# Fitting a helical minibinder to a Mut7-C RNase domain

How can a small protein grip a surface where charged and greasy groups lie side by side? This site on the Mut7-C RNAse domain-containing protein from Thermodesulfobacteriota mixed arginines and lysines with histidines, hydrophobic side chains and exposed backbone. Covering such a surface displaces water, so buried polar groups need new partners.

The target sequence was: MKGKRLAGDRTVGRLVKWLRMLGIPCALLAVKTPGDVPEDLLLLTRATSLAGPRTLLIPYEKPADQLRFVFKELPYLWEEIRPFTLCLLCNERLLEIAKEEVFGLVPEHVFRTQDKFRRCPRCGRIYWPGSHHKLMRKRLEQVLGCSLTAGQGGSAKRS

The starting binder, 63 residues long, was: QDEDFEEDFEEFEEFLEELIKEYREKFRKAKNKKEWDEFLIEFVEDVYDMFRQFIELLQIDNR

Backbone model:
Amino acid sequence: MKGKRLAGDRTVGRLVKWLRMLGIPCALLAVKTPGDVPEDLLLLTRATSLAGPRTLLIPYEKPADQLRFVFKELPYLWEEIRPFTLCLLCNERLLEIAKEEVFGLVPEHVFRTQDKFRRCPRCGRIYWPGSHHKLMRKRLEQVLGCSLTAGQGGSAKRS
Amino acid sequence: QDEDFEEDFEEFEEFLEELIKEYREKFRKAKNKKEWDEFLIEFVEDVYDMFRQFIELLQIDNR
């Protein structure tokens, strides 16, 4: 499964969100039959009718259990974690931008207190590690039992 | 579906409650009106960002 792009359907919507926050690209895909899954994709789904060679069936309802299951079944993803490096809307890698480029485009206290800014090359949205990122990082660390504050990204460190 | 919204909203509520607790502590420790006013502006801006992130999460589901 390494080398395939990940996708999820509506049965795992929150899982897709969490994977994107972990910096793992995951598309949204709606298909009616297993044969409709593109050859270069692995579909994450709870729908048993979509079982097939291009599908990973997720046997859990709760997103935390779904995420743990995905990392158990696809352990190479541990090395793919790059937290908060994707645009959550566009599923695109964010570009680091100079702090001077965001002057006047973000709240004043954010500009005074934040050093790292990123921008989506597709939609132009500016991201910074604010309160939501801090809280969500803590939540994901608790779910996965790891630290997500590694300096360079790329892989998570387990304790 | 509506269950995904409820779970997203519950997560938002948890995060908002934690943000409120953090700023309540800042307000309590403010030394003067100037510092209090600065914390209030920061709080409003952080709340706005929390709502912005929540709206983005709803757009991912394409409901």

At the outset, the binder's first helix faced target Arg14, Lys17 and the stretch from His132 to Arg139. Its second helix ran from target His109, past His132 and Arg125, to Leu28 and Leu88.

None of these binders was made or assayed, and all structures and binding effects were computed. Each mutant was built from the running best and compared with it, and all mutations were in the binder.

## 1. p.Ile60Tyr

This mutation, late in the second helix, was predicted to be damaging. Binder Ile60 had rested against target Leu28 and Leu88, whereas the mutant could not be placed reliably. Tyrosine may have been too bulky or polar for that patch. The starting design remained the running best.

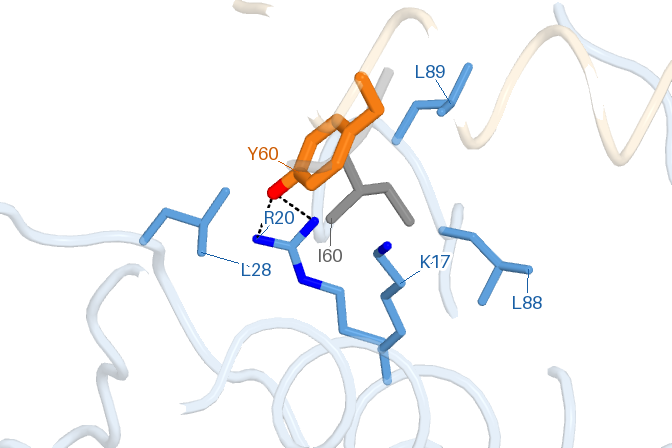
The p.Ile60Tyr site, with the old side chain in gray, the new in orange, and target residues including Leu28, Leu88 and Leu89 in blue. Dashes in these pictures mark polar contacts in a single prediction; a bond that most other predictions lack is treated as absent in the text.

## 2. p.Ile41Tyr + p.Glu45Ala

Predicted to be strongly advantageous, this second-helix pair became part of the running best. Binder Ala45 still touched target His109, but gave up the glutamate's hydrogen bond to it and its packing on target Pro107. Neither residue at binder position 41 made a lasting contact.

Binder Tyr48 now met target Pro107, and binder Arg52 hydrogen-bonded to the backbone of target Ile126. The smaller alanine perhaps let the helix settle differently, although neither mutation was tried alone.

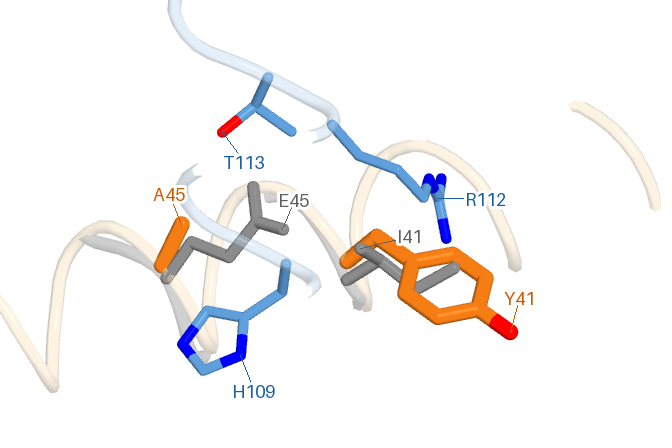
The p.Ile41Tyr + p.Glu45Ala sites near target His109, Arg112 and Thr113, with the old binder overlaid on the new pose.

## 3. p.Asp8Tyr

An aromatic ring at this first-helix position was predicted to be severely damaging, and was discarded. Binder Asp8 had formed salt bridges with target Arg14 and Lys17; tyrosine merely lay against Arg14. Packing apparently could not replace a negative charge beside these cations.

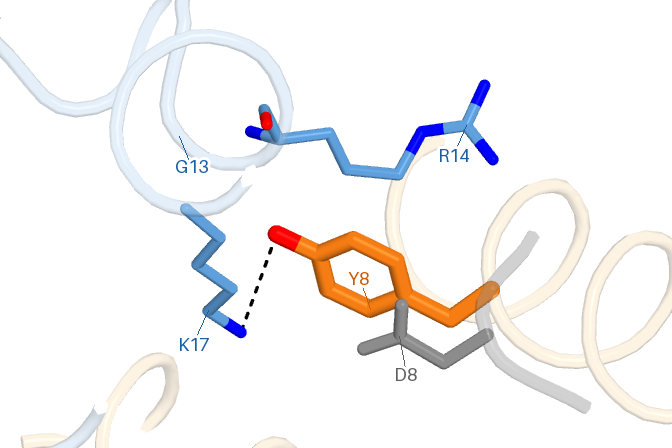
The p.Asp8Tyr mutation beside target Gly13, Arg14 and Lys17.

## 4. p.Phe15Leu + p.Asp49Glu

This mutant, altered in both helices, was predicted to be severely damaging and was dropped. Binder Phe15 had covered target His132, Leu135, Met136 and Arg139, of which leucine reached only Arg139. Binder Asp49 had hydrogen-bonded to the backbone of target Ser131 and His132; the longer glutamate instead paired with target Arg125. Either loss could have mattered, however conservative the substitutions looked.

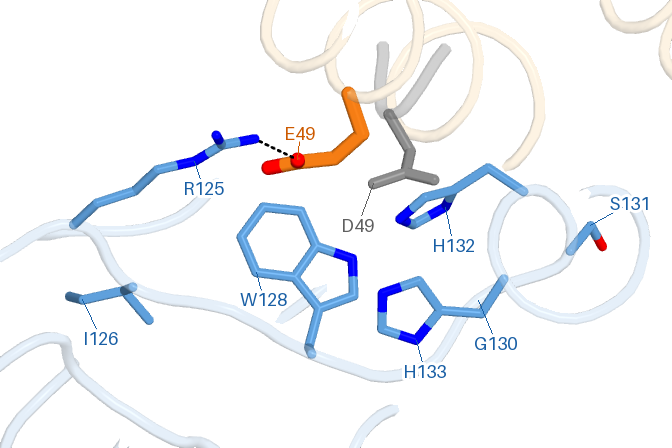
The p.Asp49Glu mutation among target Arg125, Trp128, Ser131 and His132.

## 5. p.Ile60Val

Shortening this second-helix side chain was predicted to be tolerated, and the running best kept isoleucine. Valine retained contact with target Lys17 and Leu89 but no longer reached Leu88, suggesting that a smaller aliphatic group sufficed.

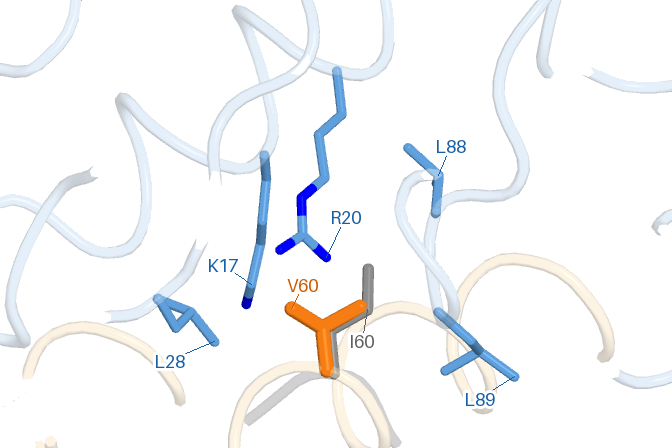
The p.Ile60Val mutation facing target Lys17, Leu88 and Leu89.

## 6. p.Ala45Thr

Threonine here in the second helix was predicted to be tolerated, with no clear gain, so alanine stayed. Both residues leaned on target His109, which implied room for a small branched side chain.

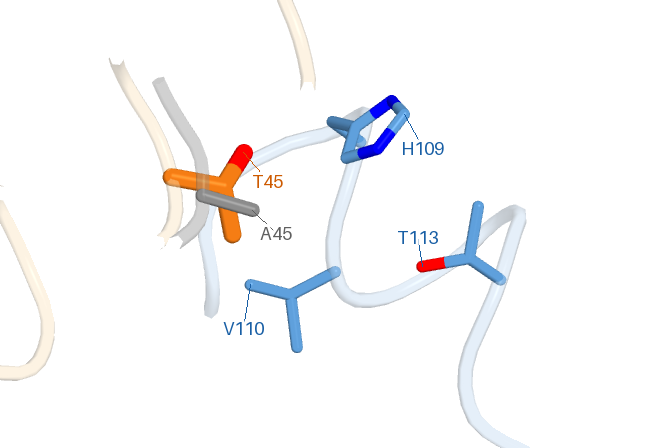
The p.Ala45Thr mutation next to target His109, Val110 and Thr113.

## 7. p.Ala45Asn + p.Ile60Gln

Together, these second-helix amides were predicted to be severely damaging, and neither was kept. Binder Ala45 had touched target His109, while binder Ile60 had met target Lys17, Leu88 and Leu89. The mutant had no dependable pose to inspect. Burying amides without hydrogen-bond partners was one possible cost.

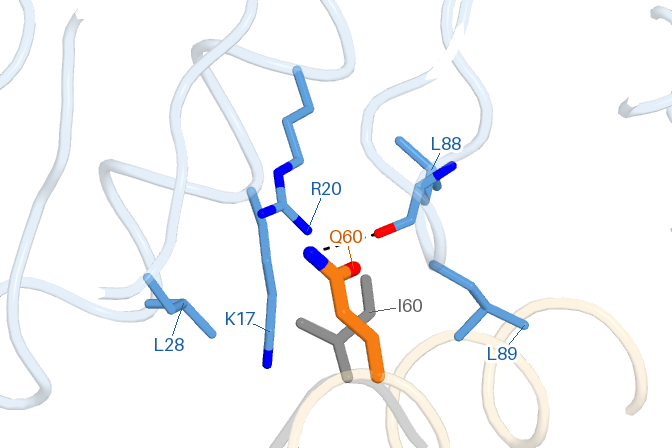
The p.Ile60Gln site with target Lys17, Leu28, Leu88 and Leu89.

## 8. p.Asp49Tyr + p.Arg52Ala

The prediction for this pair, midway along the second helix, was severely damaging, and the running best stood. The mutations removed side chains that had hydrogen-bonded to the target backbone: binder Asp49 to target Ser131 and His132, and binder Arg52 to target Ile126. Those bonds may have positioned the helix, but the mutant's placement was too uncertain to interpret.

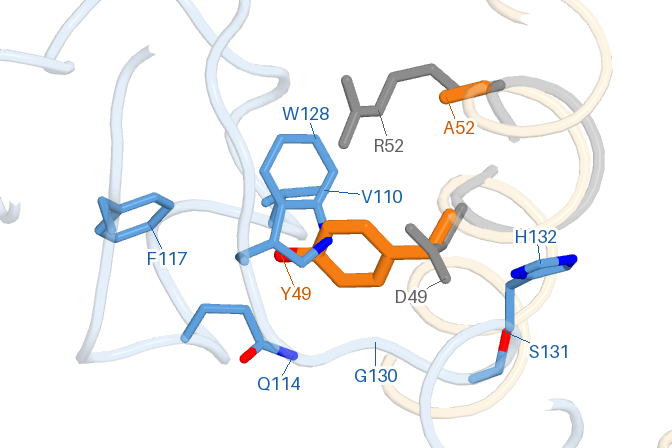
The p.Asp49Tyr + p.Arg52Ala mutant overlaid on the earlier pose, near target Trp128, Gly130, Ser131 and His132.

## 9. p.Arg52Tyr + p.Ile60Leu

These second-helix mutations were predicted to be tolerated, though they were not adopted. Like arginine, binder Tyr52 lay against target Trp128 and hydrogen-bonded to the backbone of Ile126. Binder Leu60 kept contact with target Lys17 and Leu89. A positive charge at binder position 52 therefore seemed dispensable when packing and hydrogen bonding survived.

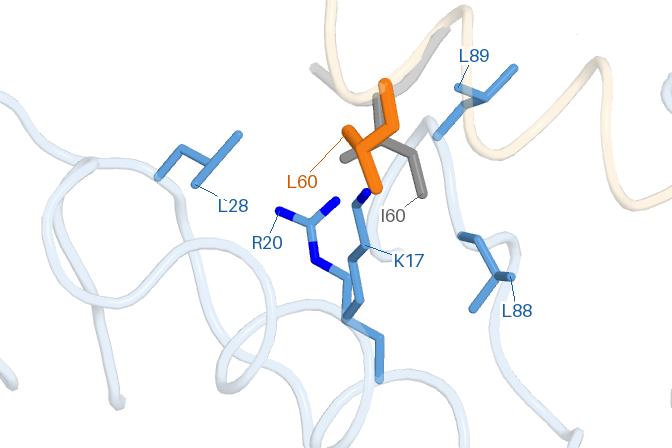
The p.Ile60Leu mutation alongside target Lys17, Leu88 and Leu89.

## 10. p.Arg63Gln

Changing the binder's last residue was predicted to be advantageous, and glutamine entered the running best. Binder Arg63 had made a backbone hydrogen bond to target Arg10, while glutamine found no stable partner. The contacts thus did not explain the gain, although removing a positive charge near a basic surface may have helped.

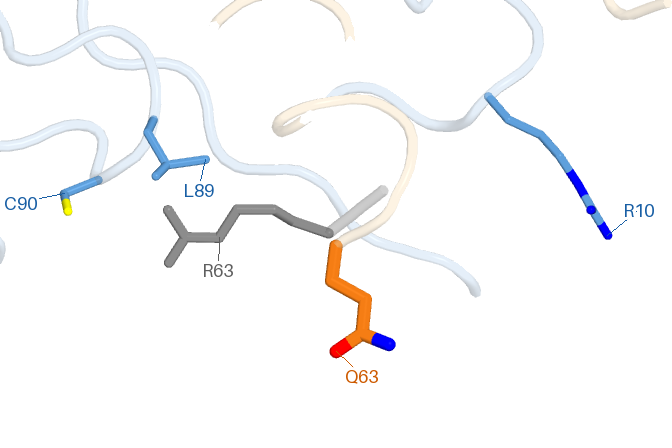
The p.Arg63Gln mutation with target Arg10, Leu89 and Cys90.

## 11. p.Arg52Ala + p.Gln53Asp

Replacing these second-helix neighbours was predicted to be severely damaging, and both were restored. Binder Ala52 only grazed target Arg125, losing the arginine's hold on target Trp128 and Ile126. Binder Gln53 had rested on target His132; aspartate instead formed a salt bridge with target Arg125 and hydrogen bonds with His132 and His133. The new polar contacts evidently did not compensate.

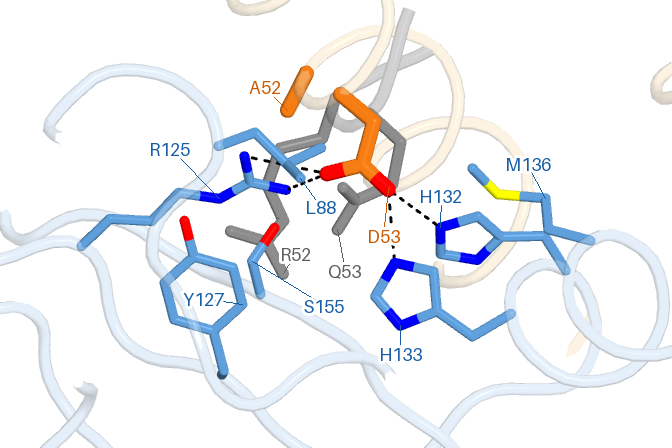
The p.Arg52Ala + p.Gln53Asp sites near target Leu88, Arg125, His132 and His133.

## 12. p.Tyr41Ile + p.Arg52Met

This second-helix pair was predicted to be severely damaging and was set aside. Binder Ile41 touched target His109, as tyrosine did in the running best. Binder Met52, however, lost the arginine's contacts with target Arg125, Ile126 and Trp128. Methionine's inability to donate a side-chain hydrogen bond offered a plausible reason, although the reversion could also have contributed.

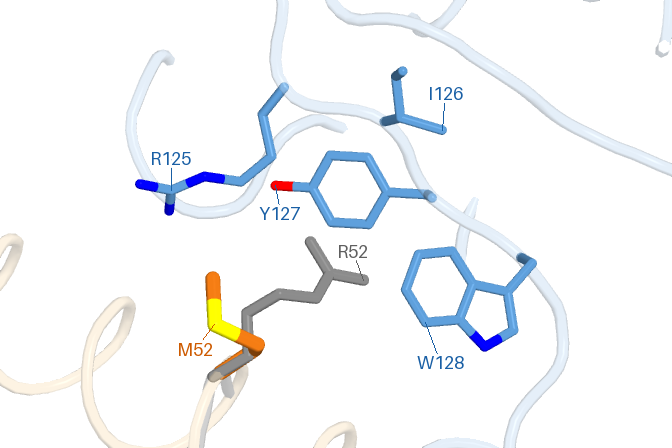
The p.Arg52Met mutation opposite target Arg125, Ile126, Tyr127 and Trp128.

## 13. p.Gln53Asp

On its own, this second-helix mutation was predicted to be damaging, so glutamine remained. Aspartate again traded packing on target His132 for polar bonds to Arg125, His132 and His133. Meanwhile binder Phe15 lost contact with target His132, and binder Ala45 with target His109, suggesting that the new bonds disturbed the wider fit. The larger penalty in mutant 11 implied that p.Arg52Ala had added harm of its own.

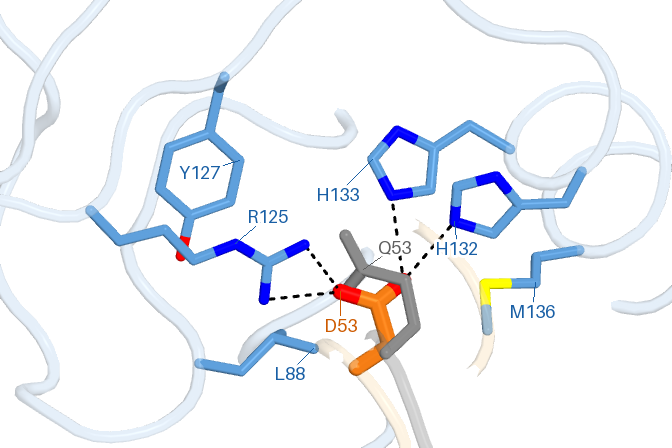
The p.Gln53Asp mutation among target Leu88, Arg125, His132 and His133.

## 14. p.Asp8Asn + p.Leu57Glu

With a change in each helix, this mutant was predicted to be severely damaging and went no further. Binder Asn8 replaced the salt bridges to target Arg14 and Lys17 with hydrogen bonds. Binder Glu57 paired with target Arg14 but abandoned the leucine's packing on target Lys17 and Met21. The new ion pair apparently could not repay the combined losses.

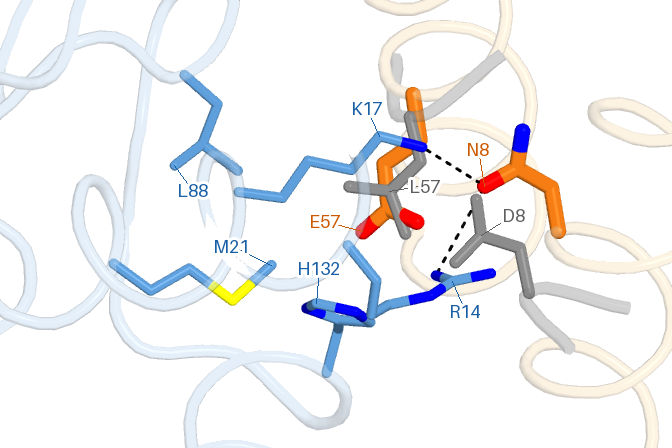
The p.Asp8Asn + p.Leu57Glu sites beside target Arg14, Lys17 and Met21.

## 15. p.Glu38Thr + p.Glu42Asn

Removing these second-helix acids was predicted to be tolerated, leaving the running best unchanged. Binder Thr38 lost the salt bridge to target Arg112, and binder Asn42 left target His109 and only brushed Thr113. Binder Tyr41 gained packing and a hydrogen bond with target Arg112, perhaps offsetting the losses.

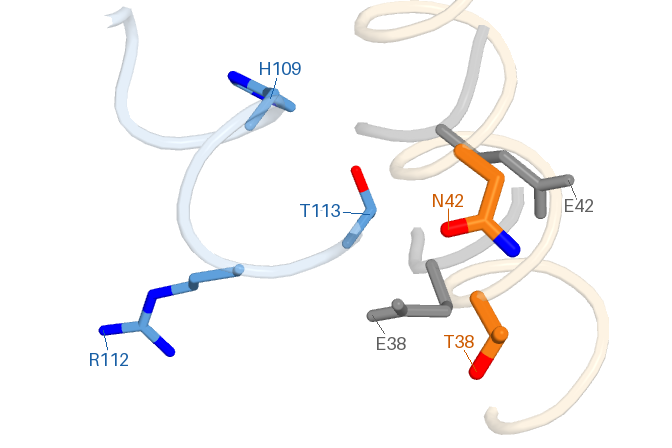
The p.Glu38Thr + p.Glu42Asn sites near target His109, Arg112 and Thr113.

## 16. p.Asp4Arg + p.Glu11Asp

In the first helix, this combination was predicted to be damaging and was not retained. Binder Asp4 had skimmed target Arg10, and arginine put a like charge beside it. Binder Asp11 preserved the salt bridges to target Arg14 and Arg139 but lost the glutamate's packing on target Met136. Repulsion, shorter reach or both could have been responsible.

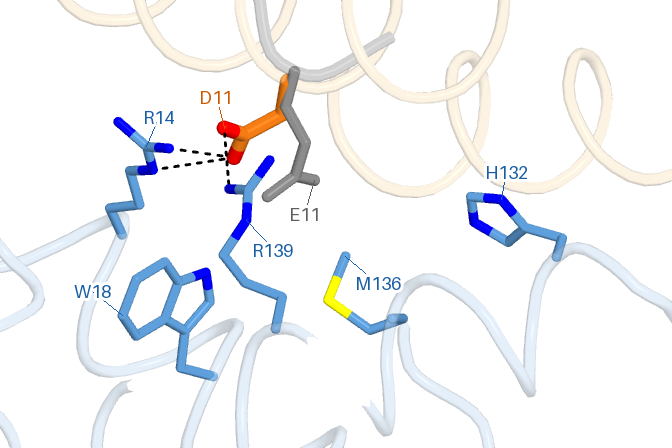
The p.Glu11Asp mutation with target Arg14, Met136 and Arg139.

## 17. p.Glu14Asp + p.Arg52Asp

Placing an aspartate in each helix was predicted to be severely damaging, and the running best held. Binder Asp14 scarcely reached target Arg139, the glutamate's salt-bridge partner. Binder Asp52 turned a like-charge encounter with target Arg125 into a salt bridge, yet lost target Trp128 and Ile126. Matching that charge seemed insufficient to cover what the pair gave up.

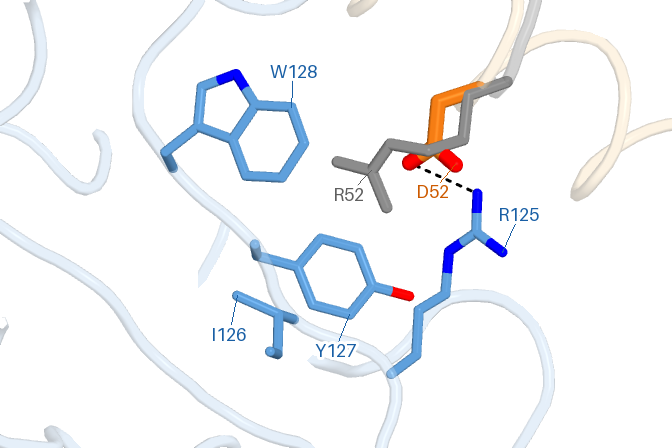
The p.Arg52Asp mutation facing target Arg125, Ile126 and Trp128.

## 18. p.Asp8Glu + p.Gln53Asn

This mutant, changed in both helices, was predicted to be advantageous and became the running best. Binder Glu8 kept the salt bridges to target Arg14 and Lys17, and binder Asn53 still rested on target His132. Elsewhere, binder Tyr41, Val44 and Ala45 gained packing on target Arg112, His109 and Val110, respectively. Adjusting length while preserving chemistry may have seated the helices better, though neither mutation could be credited separately.

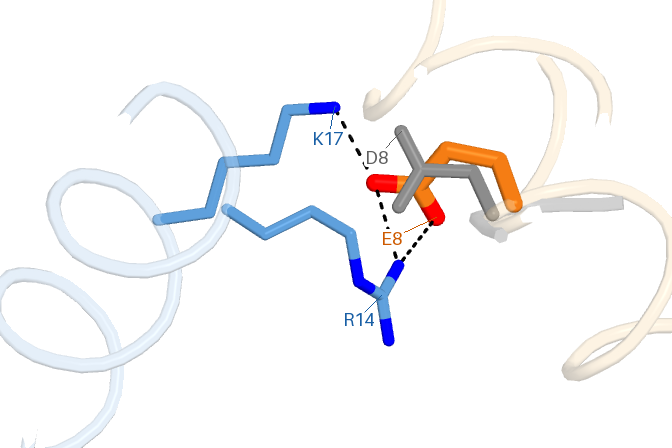
The p.Asp8Glu mutation beside target Arg14 and Lys17.

## 19. p.Met50Leu + p.Gln59Glu

Jointly predicted to be advantageous, these second-helix mutations were carried forward. Binder Leu50 lay against target Ser131 and His132, as methionine had. Binder Glu59 lost the glutamine's hydrogen bond to target Arg125 and only grazed target Leu89, which binder Gln63 now touched. These contacts gave no clear explanation; leucine's shape or the added negative charge might have helped.

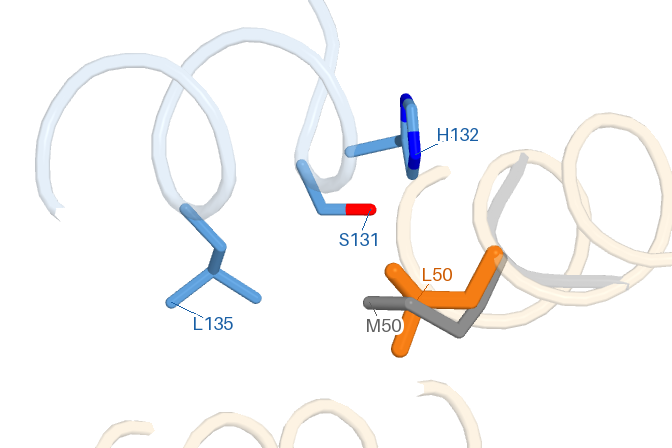
The p.Met50Leu mutation near target Ser131, His132 and Leu135.

## What the target asked of a binder

The best design overall was mutant 19: QDEDFEEEFEEFEEFLEELIKEYREKFRKAKNKKEWDEFLYEFVADVYDLFRNFIELLEIDNQ

It carried p.Asp8Glu + p.Ile41Tyr + p.Glu45Ala + p.Met50Leu + p.Gln53Asn + p.Gln59Glu + p.Arg63Gln. This set was predicted to be strongly advantageous over the start, and the interface was modelled with confidence.

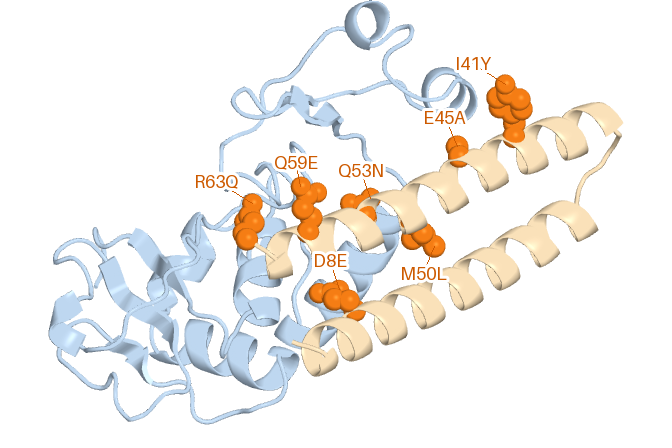
The final complex, with the target in pale blue, the binder in pale orange and side chains differing from the start as orange spheres.

On the binder's first helix, the predictions favored acids facing target Arg14, Lys17 and Arg139. The clearest case was binder position 8, where aspartate or glutamate served. Paired mutations also supported keeping the reach of binder Glu11 and Glu14 and the broad aromatic face of Phe15.

On the second helix, they favored binder Asp49 against the backbone of target Ser131 and His132. At binder position 52 they favored arginine or tyrosine, which could both pack on target Trp128 and hydrogen-bond to Ile126. Around this centre, the preferred binder had Tyr41, a small residue at 45, leucine at 50 and 57, a neutral amide at 53, an aliphatic residue at 60, and glutamine rather than arginine at 63. Many of these preferences rested on paired mutations and remained inferences.

The predictions disfavored tyrosine at binder positions 8 and 60, aspartate at 53 and, more tentatively, positive charge near target Arg10. Above all, they argued against buying a new salt bridge at the cost of existing packing or hydrogen bonds to the target backbone.